Shaping a minibinder against S-adenosylhomocysteine hydrolase

A lone tryptophan stands out in the loop-rich site considered here, on S-adenosylhomocysteine hydrolase from Magnetospirillum sp. ME-1. Facing the site is a helical minibinder of 68 residues. All structures and effects on binding described here come from computational prediction, not from laboratory measurement.

Target sequence: MWLGYRRSYLGTMEERPSPIAPPIPFPLLAVRMAERLPGIPWTIVLRRDFADLGSYARVGRGIQRLVHDGLLIRLGQGIYTKTCIGPVTKRIIPPDDLVSLTREAMERLGIGVGMNYWEKKYFARETDQVPLGFVVATMRPVRRKLSWGGHTITFVLDGE

Starting binder: DKRLILFDLFDIITEMKQDGDADQEELQDYIKKARKFIKDLEAGPEIKEFRSNPNLKSILEMLIKLVN

Backbone model:
């Protein structure tokens, strides 16, 4: 980054446009992003949570670093979750089930979440059979793919 | 805490059963741990939470089927 001040050989000060402040070094950017994580009141983390820390490309690289370091897990395009240590496997895992995380992601994206047909019957006590897993009902169609652990969320419209 | 144990066991056992190259001795060790976890959970106080939450109940029932 060029800072925009210079001085001529003749002692005359030539004003150049002030540059935008140089981007902070990437390792410090990654640290700043990691330090922000505990303050985010959601388990789901989105790119917009870091938008003020740097350019789109730099924030993207920072998120990739957080994923590589095990501080985030990518569930889908632009959708991440905070992590914890699996108490049995000791690997990095999401801190909640995929359905709960998907519902939170939809909420953060402004997509209403409902109940599918079987969930409505279950909560109305019209069946004791547990609804099929990995289905999330939304108020409008969702084109994003969310996956973890060999499972992919199926989105249905509310009531279906 | 016990929710995370459920998720962790369910995920690893599901993954290994789908993997044709998975270490079968390691898989059996996780299956044993899952059977013990299920027994302890059903005898303990948290079972009511797992029965009342449909996501937890679904995952618990799927794990029971995977390991029995």
């Amino acid at each position: 980054m060029w800072l925009g001040y210079r001085r001529s050989y003749l002692g005359t000060m030539e004003e150049r446009p002030s540059p935008i402040a140089p981007p902070i070094p990437f390792p410090l950017l990654a640290v700043r992003m990691a330090e922000r994580l505990p303050g985010i009141p959601w388990t789901i983390v989105l790119r917009r949570d870091f938008a003020d820390l740097g350019s789109y490309a730099r924030v993207g690289r920072g998120i990739q670093r957080l994923v590589h370091d095990g501080l985030l897990i990518r569930l889908g395009q632009g959708i991440y979750t905070k992590t914890c240590i699996g108490p049995v496997t000791k690997r990095i895992i999401p801190p909640d089930d995929l359905v709960s995380l998907t519902r939170e992601a939809m909420e953060r994206l402004g997509i209403g979440v409902g109940m599918n047909y079987w969930e409505k019957k279950y909560f109305a006590r019209e069946t004791d059979q547990v609804p099929l897993g990995f289905v999330v009902a939304t108020m409008r169609p969702v084109r994003r793919k969310l996956s973890w652990g060999g499972h992919t969320i199926t989105f249905v419209l509310d009531g279906e | 805490d016990k929710r995370l144990i459920l998720f962790d066991l369910f995920d690893i056992i599901t993954e290994m059963k789908q993997d044709g190259d998975a270490d079968q001795e390691e898989l059996q060790d996780y299956i044993k741990k899952a059977r013990k976890f299920i027994k302890d959970l059903e005898a303990g106080p948290e079972i009511k939470e797992f029965r009342s939450n449909p996501n937890l109940k679904s995952i618990l029932e799927m794990l029971i089927k995977l390991v029995n």

The binder's helix 1 runs along the target from Cys84 to Asp97 and reaches that tryptophan, Trp148, and nearby His151. Helix 4 meets target residues including Val99, Tyr122, Phe123 and Val130. Each variant makes one edit to the parent sequence, meaning the best binder so far, and is compared with it. Only an improvement is carried forward.

Variant 1. Asn55→Asp edits a helix 4 residue that rests against the target's Val99. Set against the parent sequence, the variant is a weaker predicted binder. Aspartate keeps that contact and forms a salt bridge with target Arg103, but also sits near target Asp97. Repulsion between the two acids may outweigh the new bridge.

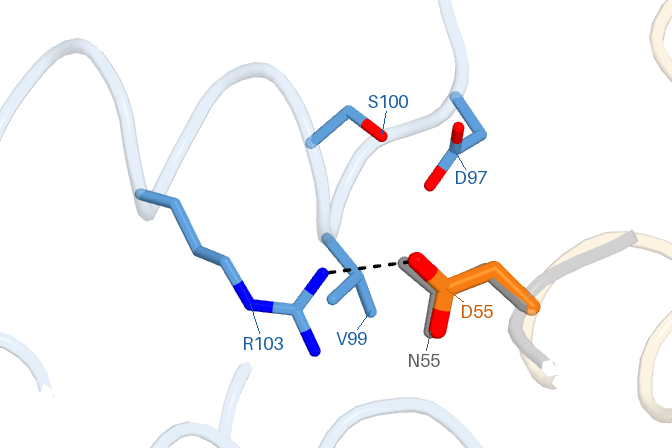
Asn55→Asp, with the old side chain in gray, the new in orange, and target Asp97, Val99, Ser100 and Arg103 in blue. These views use one predicted model apiece and draw its polar contacts as dashes; the text goes by what most predictions agree on, which may be fewer bonds.

Variant 2. Gln18→Thr shortens a helix 1 side chain that only grazes the target's Gly150. The predicted effect on binding is negligible. Threonine makes no lasting contact with the target, and there was probably little to lose at this edge of the interface.

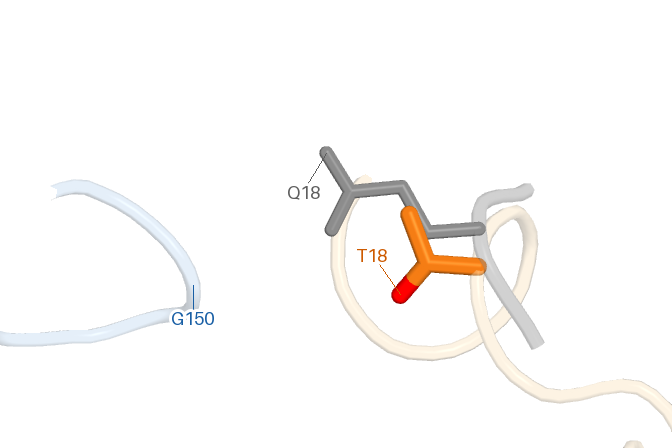
Gln18→Thr beside target Gly150.

Variant 3. Leu9→Lys puts a charge in helix 1, where leucine lies against the target's Val88. In the prediction, the change hurts badly. The binder can no longer be placed reliably on the target, so its new contacts are unknown. A plausible cause is the cost of forcing a charged group into nonpolar surroundings.

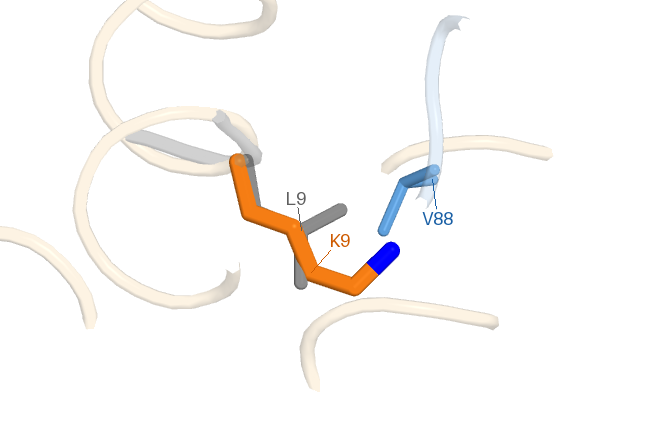
Leu9→Lys, laid onto the earlier design's pose, with target Val88.

Variant 4. Lys57→Ile replaces a helix 4 lysine that leans on the target's Val130. With this edit, the modelled binder holds the target about as firmly. Isoleucine still meets Val130, suggesting that this contact needs no charge. Nearby, binder Asn55 gains a hydrogen bond to target Ser100, while binder Pro54 loses touch with target Tyr122.

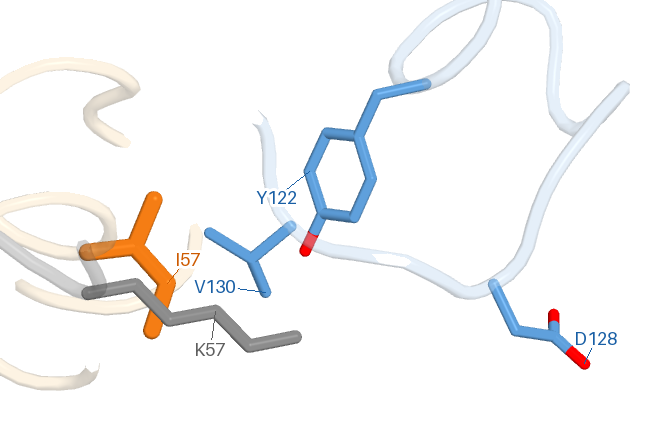
Lys57→Ile with target Tyr122, Asp128 and Val130.

Variant 5. Ile5→Tyr brings an aromatic ring to helix 1, where isoleucine touches the target's Pro87. Binding is expected to be neither tighter nor looser. Tyrosine reaches both Pro87 and Val88 of the target, and binder Asp8 also meets Val88. The backbone hydrogen bond from binder Arg51 to target Tyr122 disappears, so gains and losses may cancel.

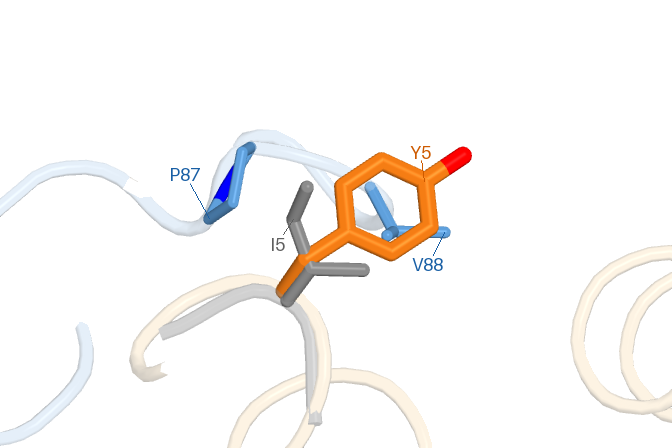
Ile5→Tyr with target Pro87 and Val88.

Variant 6. Ser58→Val alters a helix 4 residue that brushes the target's Val130, Pro131 and Gly133. The variant is computed to be about as good a binder as the parent sequence. Valine settles against Val130, and binder Asn55 gains a hydrogen bond to target Ser100, but these additions appear too small to matter.

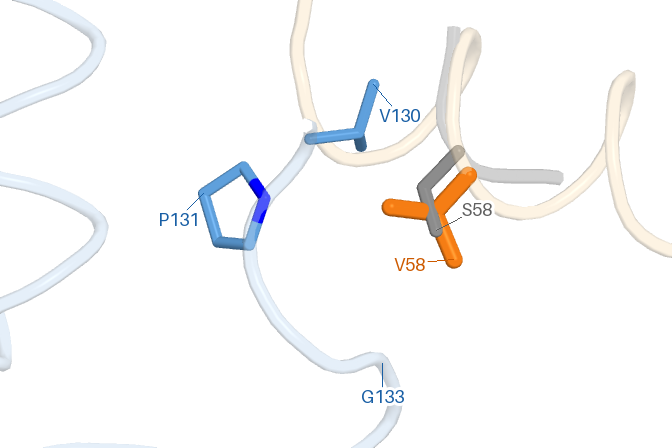
Ser58→Val near target Val130, Pro131 and Gly133.

Variant 7. Pro54→Leu replaces the helix 4 proline that sits against the target's Tyr122 and Phe123. The result is a weaker predicted binder. Leucine touches both rings, but contacts shift along helix 1: some appear, while binder Leu9 leaves target Val88 and binder Phe10 leaves target Phe134 and His151. Proline's rigid ring may help set how the whole binder sits.

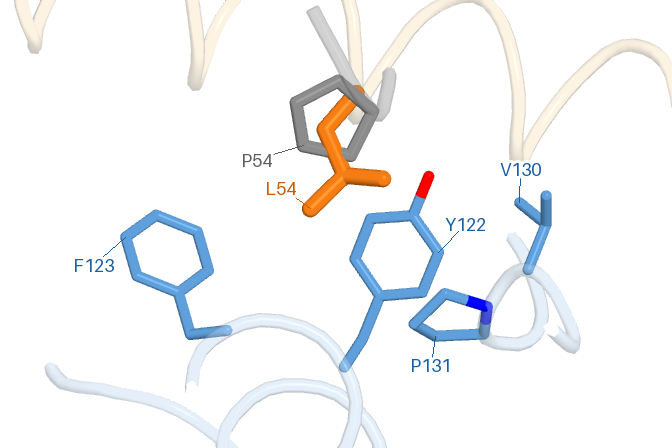
Pro54→Leu with target Tyr122, Phe123, Val130 and Pro131.

Variant 8. Leu9→Phe enlarges the helix 1 side chain that meets the target's Val88. The prediction shows essentially no effect. Phenylalanine keeps the contact, and binder Asp8 now touches Val88 too. Taken with the lysine variant, this suggests that nonpolar character matters more than exact shape at position 9.

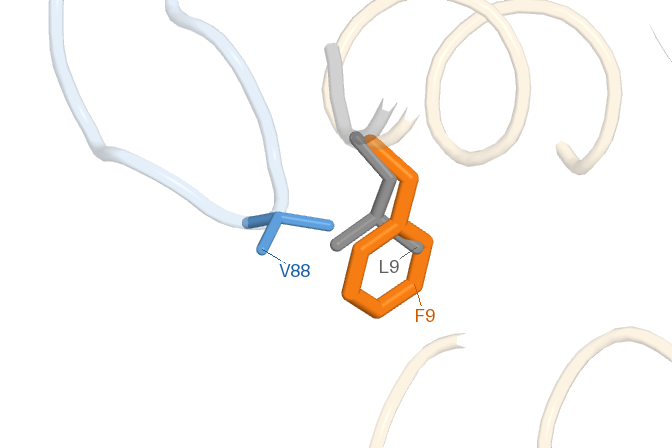
Leu9→Phe beside target Val88.

Variant 9. Asn55→His places a ring in helix 4, where asparagine touches the target's Val99. The change seems to hurt modelled binding. Histidine still touches Val99, so the contacts do not explain the loss. Since aspartate also fares worse, the position may prefer a small, neutral amide.

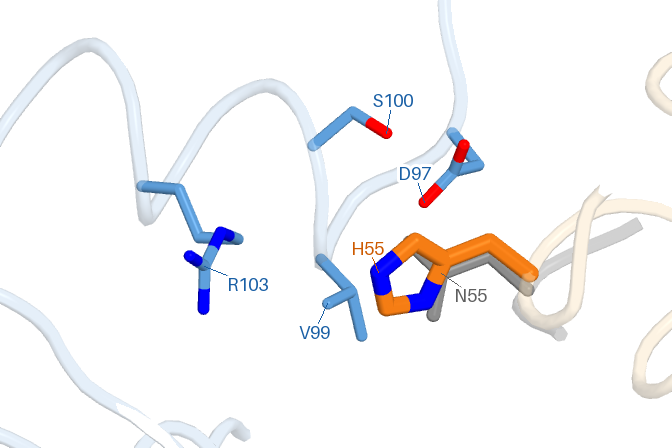
Asn55→His among target Asp97, Val99, Ser100 and Arg103.

Variant 10. Tyr30→Trp enlarges a helix 2 ring that lies against the target's Val88 and Thr89. With this edit, the binder is predicted to hold the target less firmly. Tryptophan keeps both partners, and binder Ile5 gains contact with Val88, so no lost contact accounts for the result. The larger ring may fit less comfortably beside this loop.

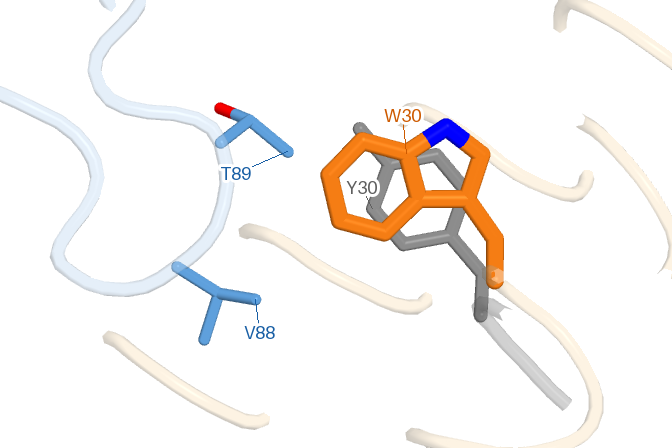
Tyr30→Trp with target Val88 and Thr89.

Variant 11. Arg51→Val edits a helix 3 residue whose backbone forms a hydrogen bond with the target's Tyr122. Predicted binding is neither tighter nor looser. Valine only skims Tyr122, while binder Asp8 picks up contact with target Val88. Neither the arginine nor its backbone bond appears essential.

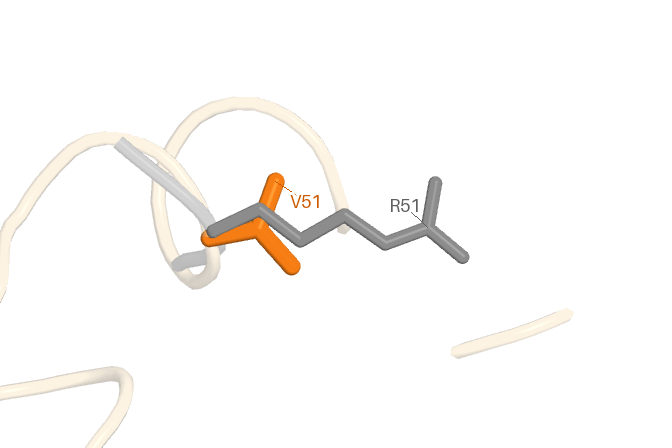
Arg51→Val, with no target residue close enough to be drawn.

Variant 12. Lys57→Gln removes the charge from the helix 4 residue beside the target's Val130. The variant is modelled to bind about as well as the parent sequence. Glutamine keeps that contact, and binder Asp8 again meets target Val88. Charged, nonpolar and neutral polar side chains all serve here, probably because each offers Val130 some carbon surface.

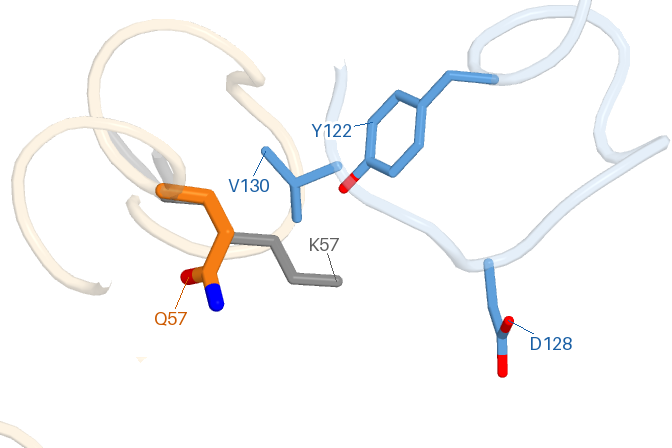
Lys57→Gln with target Tyr122, Asp128 and Val130.

Variant 13. Ile12→Leu moves the branch point of a helix 1 side chain that touches the target's Thr89 and Arg91. Against the parent sequence, this is a weaker predicted binder. Both contacts persist and binder Ile5 gains one with target Val88, which leaves the loss unexplained. Branching at the beta carbon, next to the backbone, may suit this spot better.

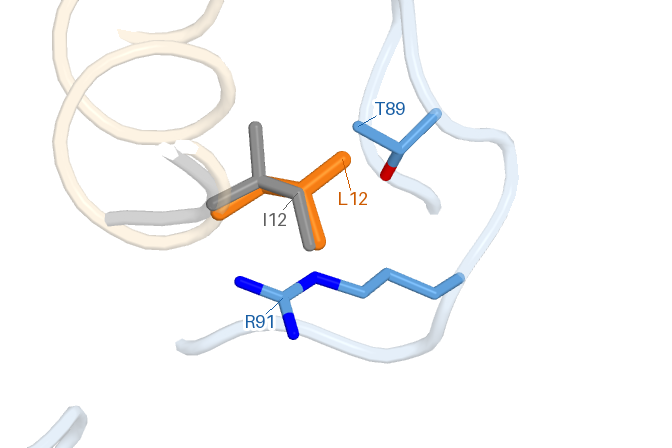
Ile12→Leu with target Thr89 and Arg91.

Variant 14. Phe10→Leu trims a helix 1 residue that contacts the target's Phe134 and His151. The predicted effect is favorable, and the edit enters the parent sequence. Leucine retains only His151, but binder Asp11 and Glu15 now reach target Gly149, and binder Lys57 forms a hydrogen bond to the backbone of target Asp128. The smaller side chain may let both helices settle closer.

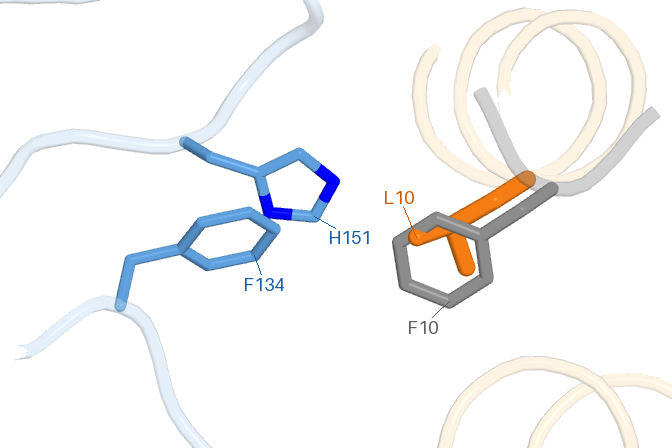
Phe10→Leu with target Phe134 and His151.

Variant 15. Ile12→Thr introduces a hydroxyl in helix 1, where the new parent's isoleucine rests on the target's Thr89. The change seems to do little to computed binding. Threonine keeps that contact and forms a hydrogen bond with target Arg91, while binder Glu15 bonds to the backbone of target Gly149. Threonine shares isoleucine's beta branch, which may explain why it is tolerated, although leucine was tried in a different parent.

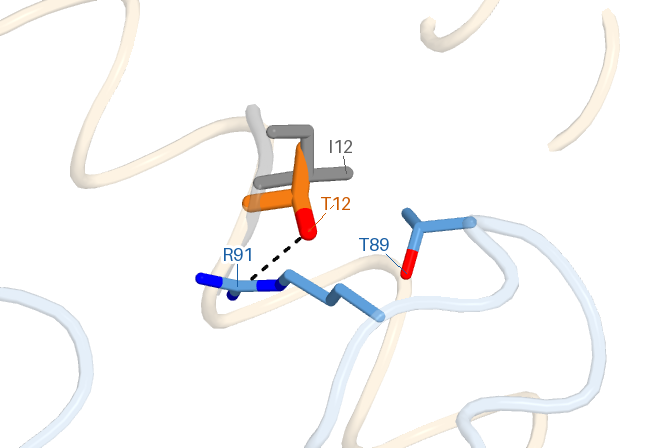
Ile12→Thr with target Thr89 and Arg91.

Variant 16. Asp11→Phe replaces a helix 1 acid that forms a hydrogen bond with the target's Trp148 and touches its Gly149. With this edit, the modelled binder holds the target more firmly, and the variant becomes the parent sequence. The ring nestles among target Leu98, Trp148, Gly149 and His151, and binder Thr14 gains a hydrogen bond to His151. Covering this largely nonpolar patch probably repays the loss of the aspartate's bond.

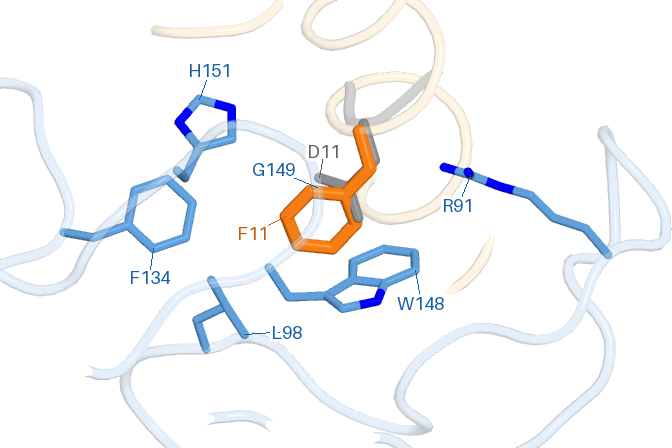
Asp11→Phe among target Arg91, Leu98, Phe134, Trp148, Gly149 and His151.

Variant 17. Glu61→Asn shortens and neutralizes a helix 4 residue in glancing contact with the target's Val130 and Leu132. The binder is expected to be neither tighter nor looser. Asparagine touches the same pair just as lightly, suggesting that this position contributes little.

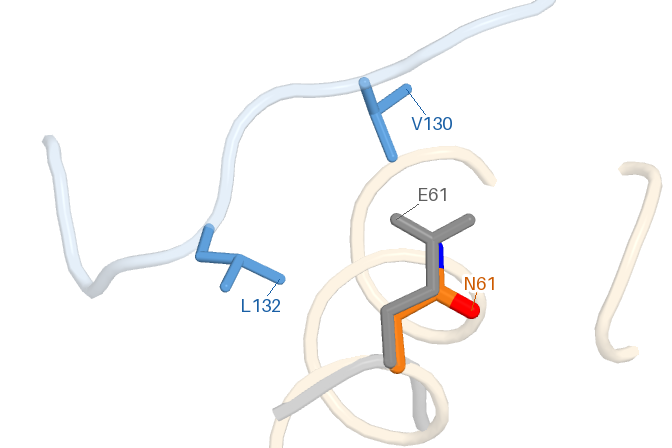
Glu61→Asn near target Val130 and Leu132.

Variant 18. Lys65→Arg keeps the positive charge on a helix 4 residue that scarcely reaches the target's Leu132. The variant is predicted to be about as good a binder as the parent sequence. Arginine and binder Glu61 both now lie against Leu132, but these peripheral contacts may be too exposed to add much.

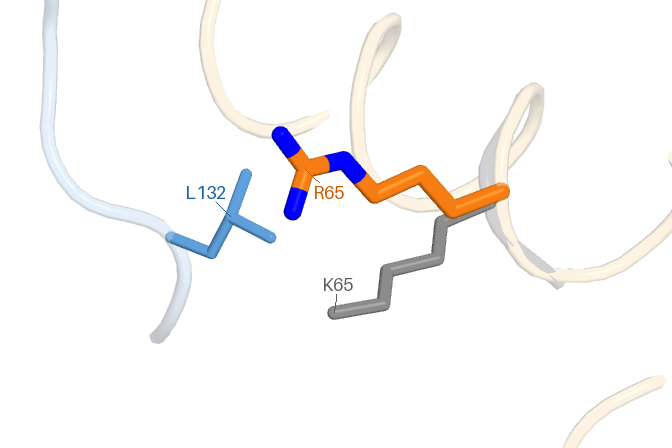
Lys65→Arg beside target Leu132.

The best design overall is variant 16, which carries Phe10→Leu and Asp11→Phe. It is predicted to bind far better than the starting design, and its interface is modelled with confidence.

Final binder: DKRLILFDLLFIITEMKQDGDADQEELQDYIKKARKFIKDLEAGPEIKEFRSNPNLKSILEMLIKLVN

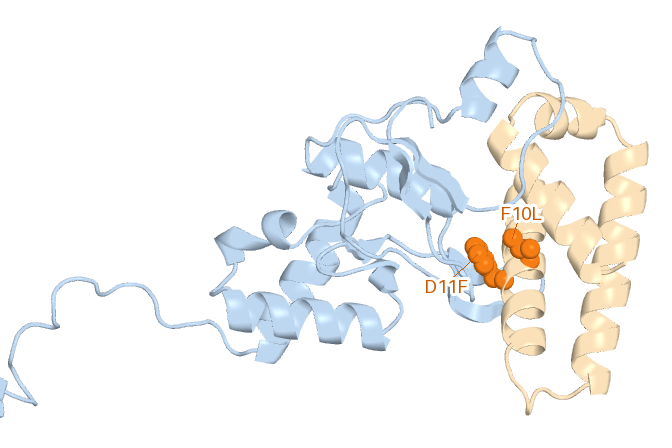
The final complex, with the target in pale blue, the binder in pale orange, and the Phe10→Leu and Asp11→Phe side chains as orange spheres.

The predictions favor a binder anchored by helix 1. Position 11 does better with an aromatic ring than an acid against target Leu98, Trp148, Gly149 and His151, and position 10 with leucine than phenylalanine. The gain from Phe11 is seen only with Leu10 already present, as it was never tried alone. Along the target's Val88 to Arg91 stretch, the preferred binder residues are nonpolar at 9, beta-branched at 12, and tyrosine over tryptophan at 30. On helix 4, Pro54 and Asn55 are worth keeping.

Polar contacts surround this packing in the final model. Binder Asp8 forms hydrogen bonds with target Val88 and Thr89, binder Asp8 and Glu15 pair with target Arg91, and binder Arg3 pairs with target Asp96. These binder residues were never edited, so their importance is inferred from structure alone.

The predictions argue most strongly against lysine at 9, and also against leucine at 12 or 54 and aspartate or histidine at 55. Positions 5, 18, 51, 57, 58, 61 and 65 accept the edits tried without gain. Extra contact at the rim earns little in these models, which favor well-fitted nonpolar side chains beside the target's Trp148 and His151.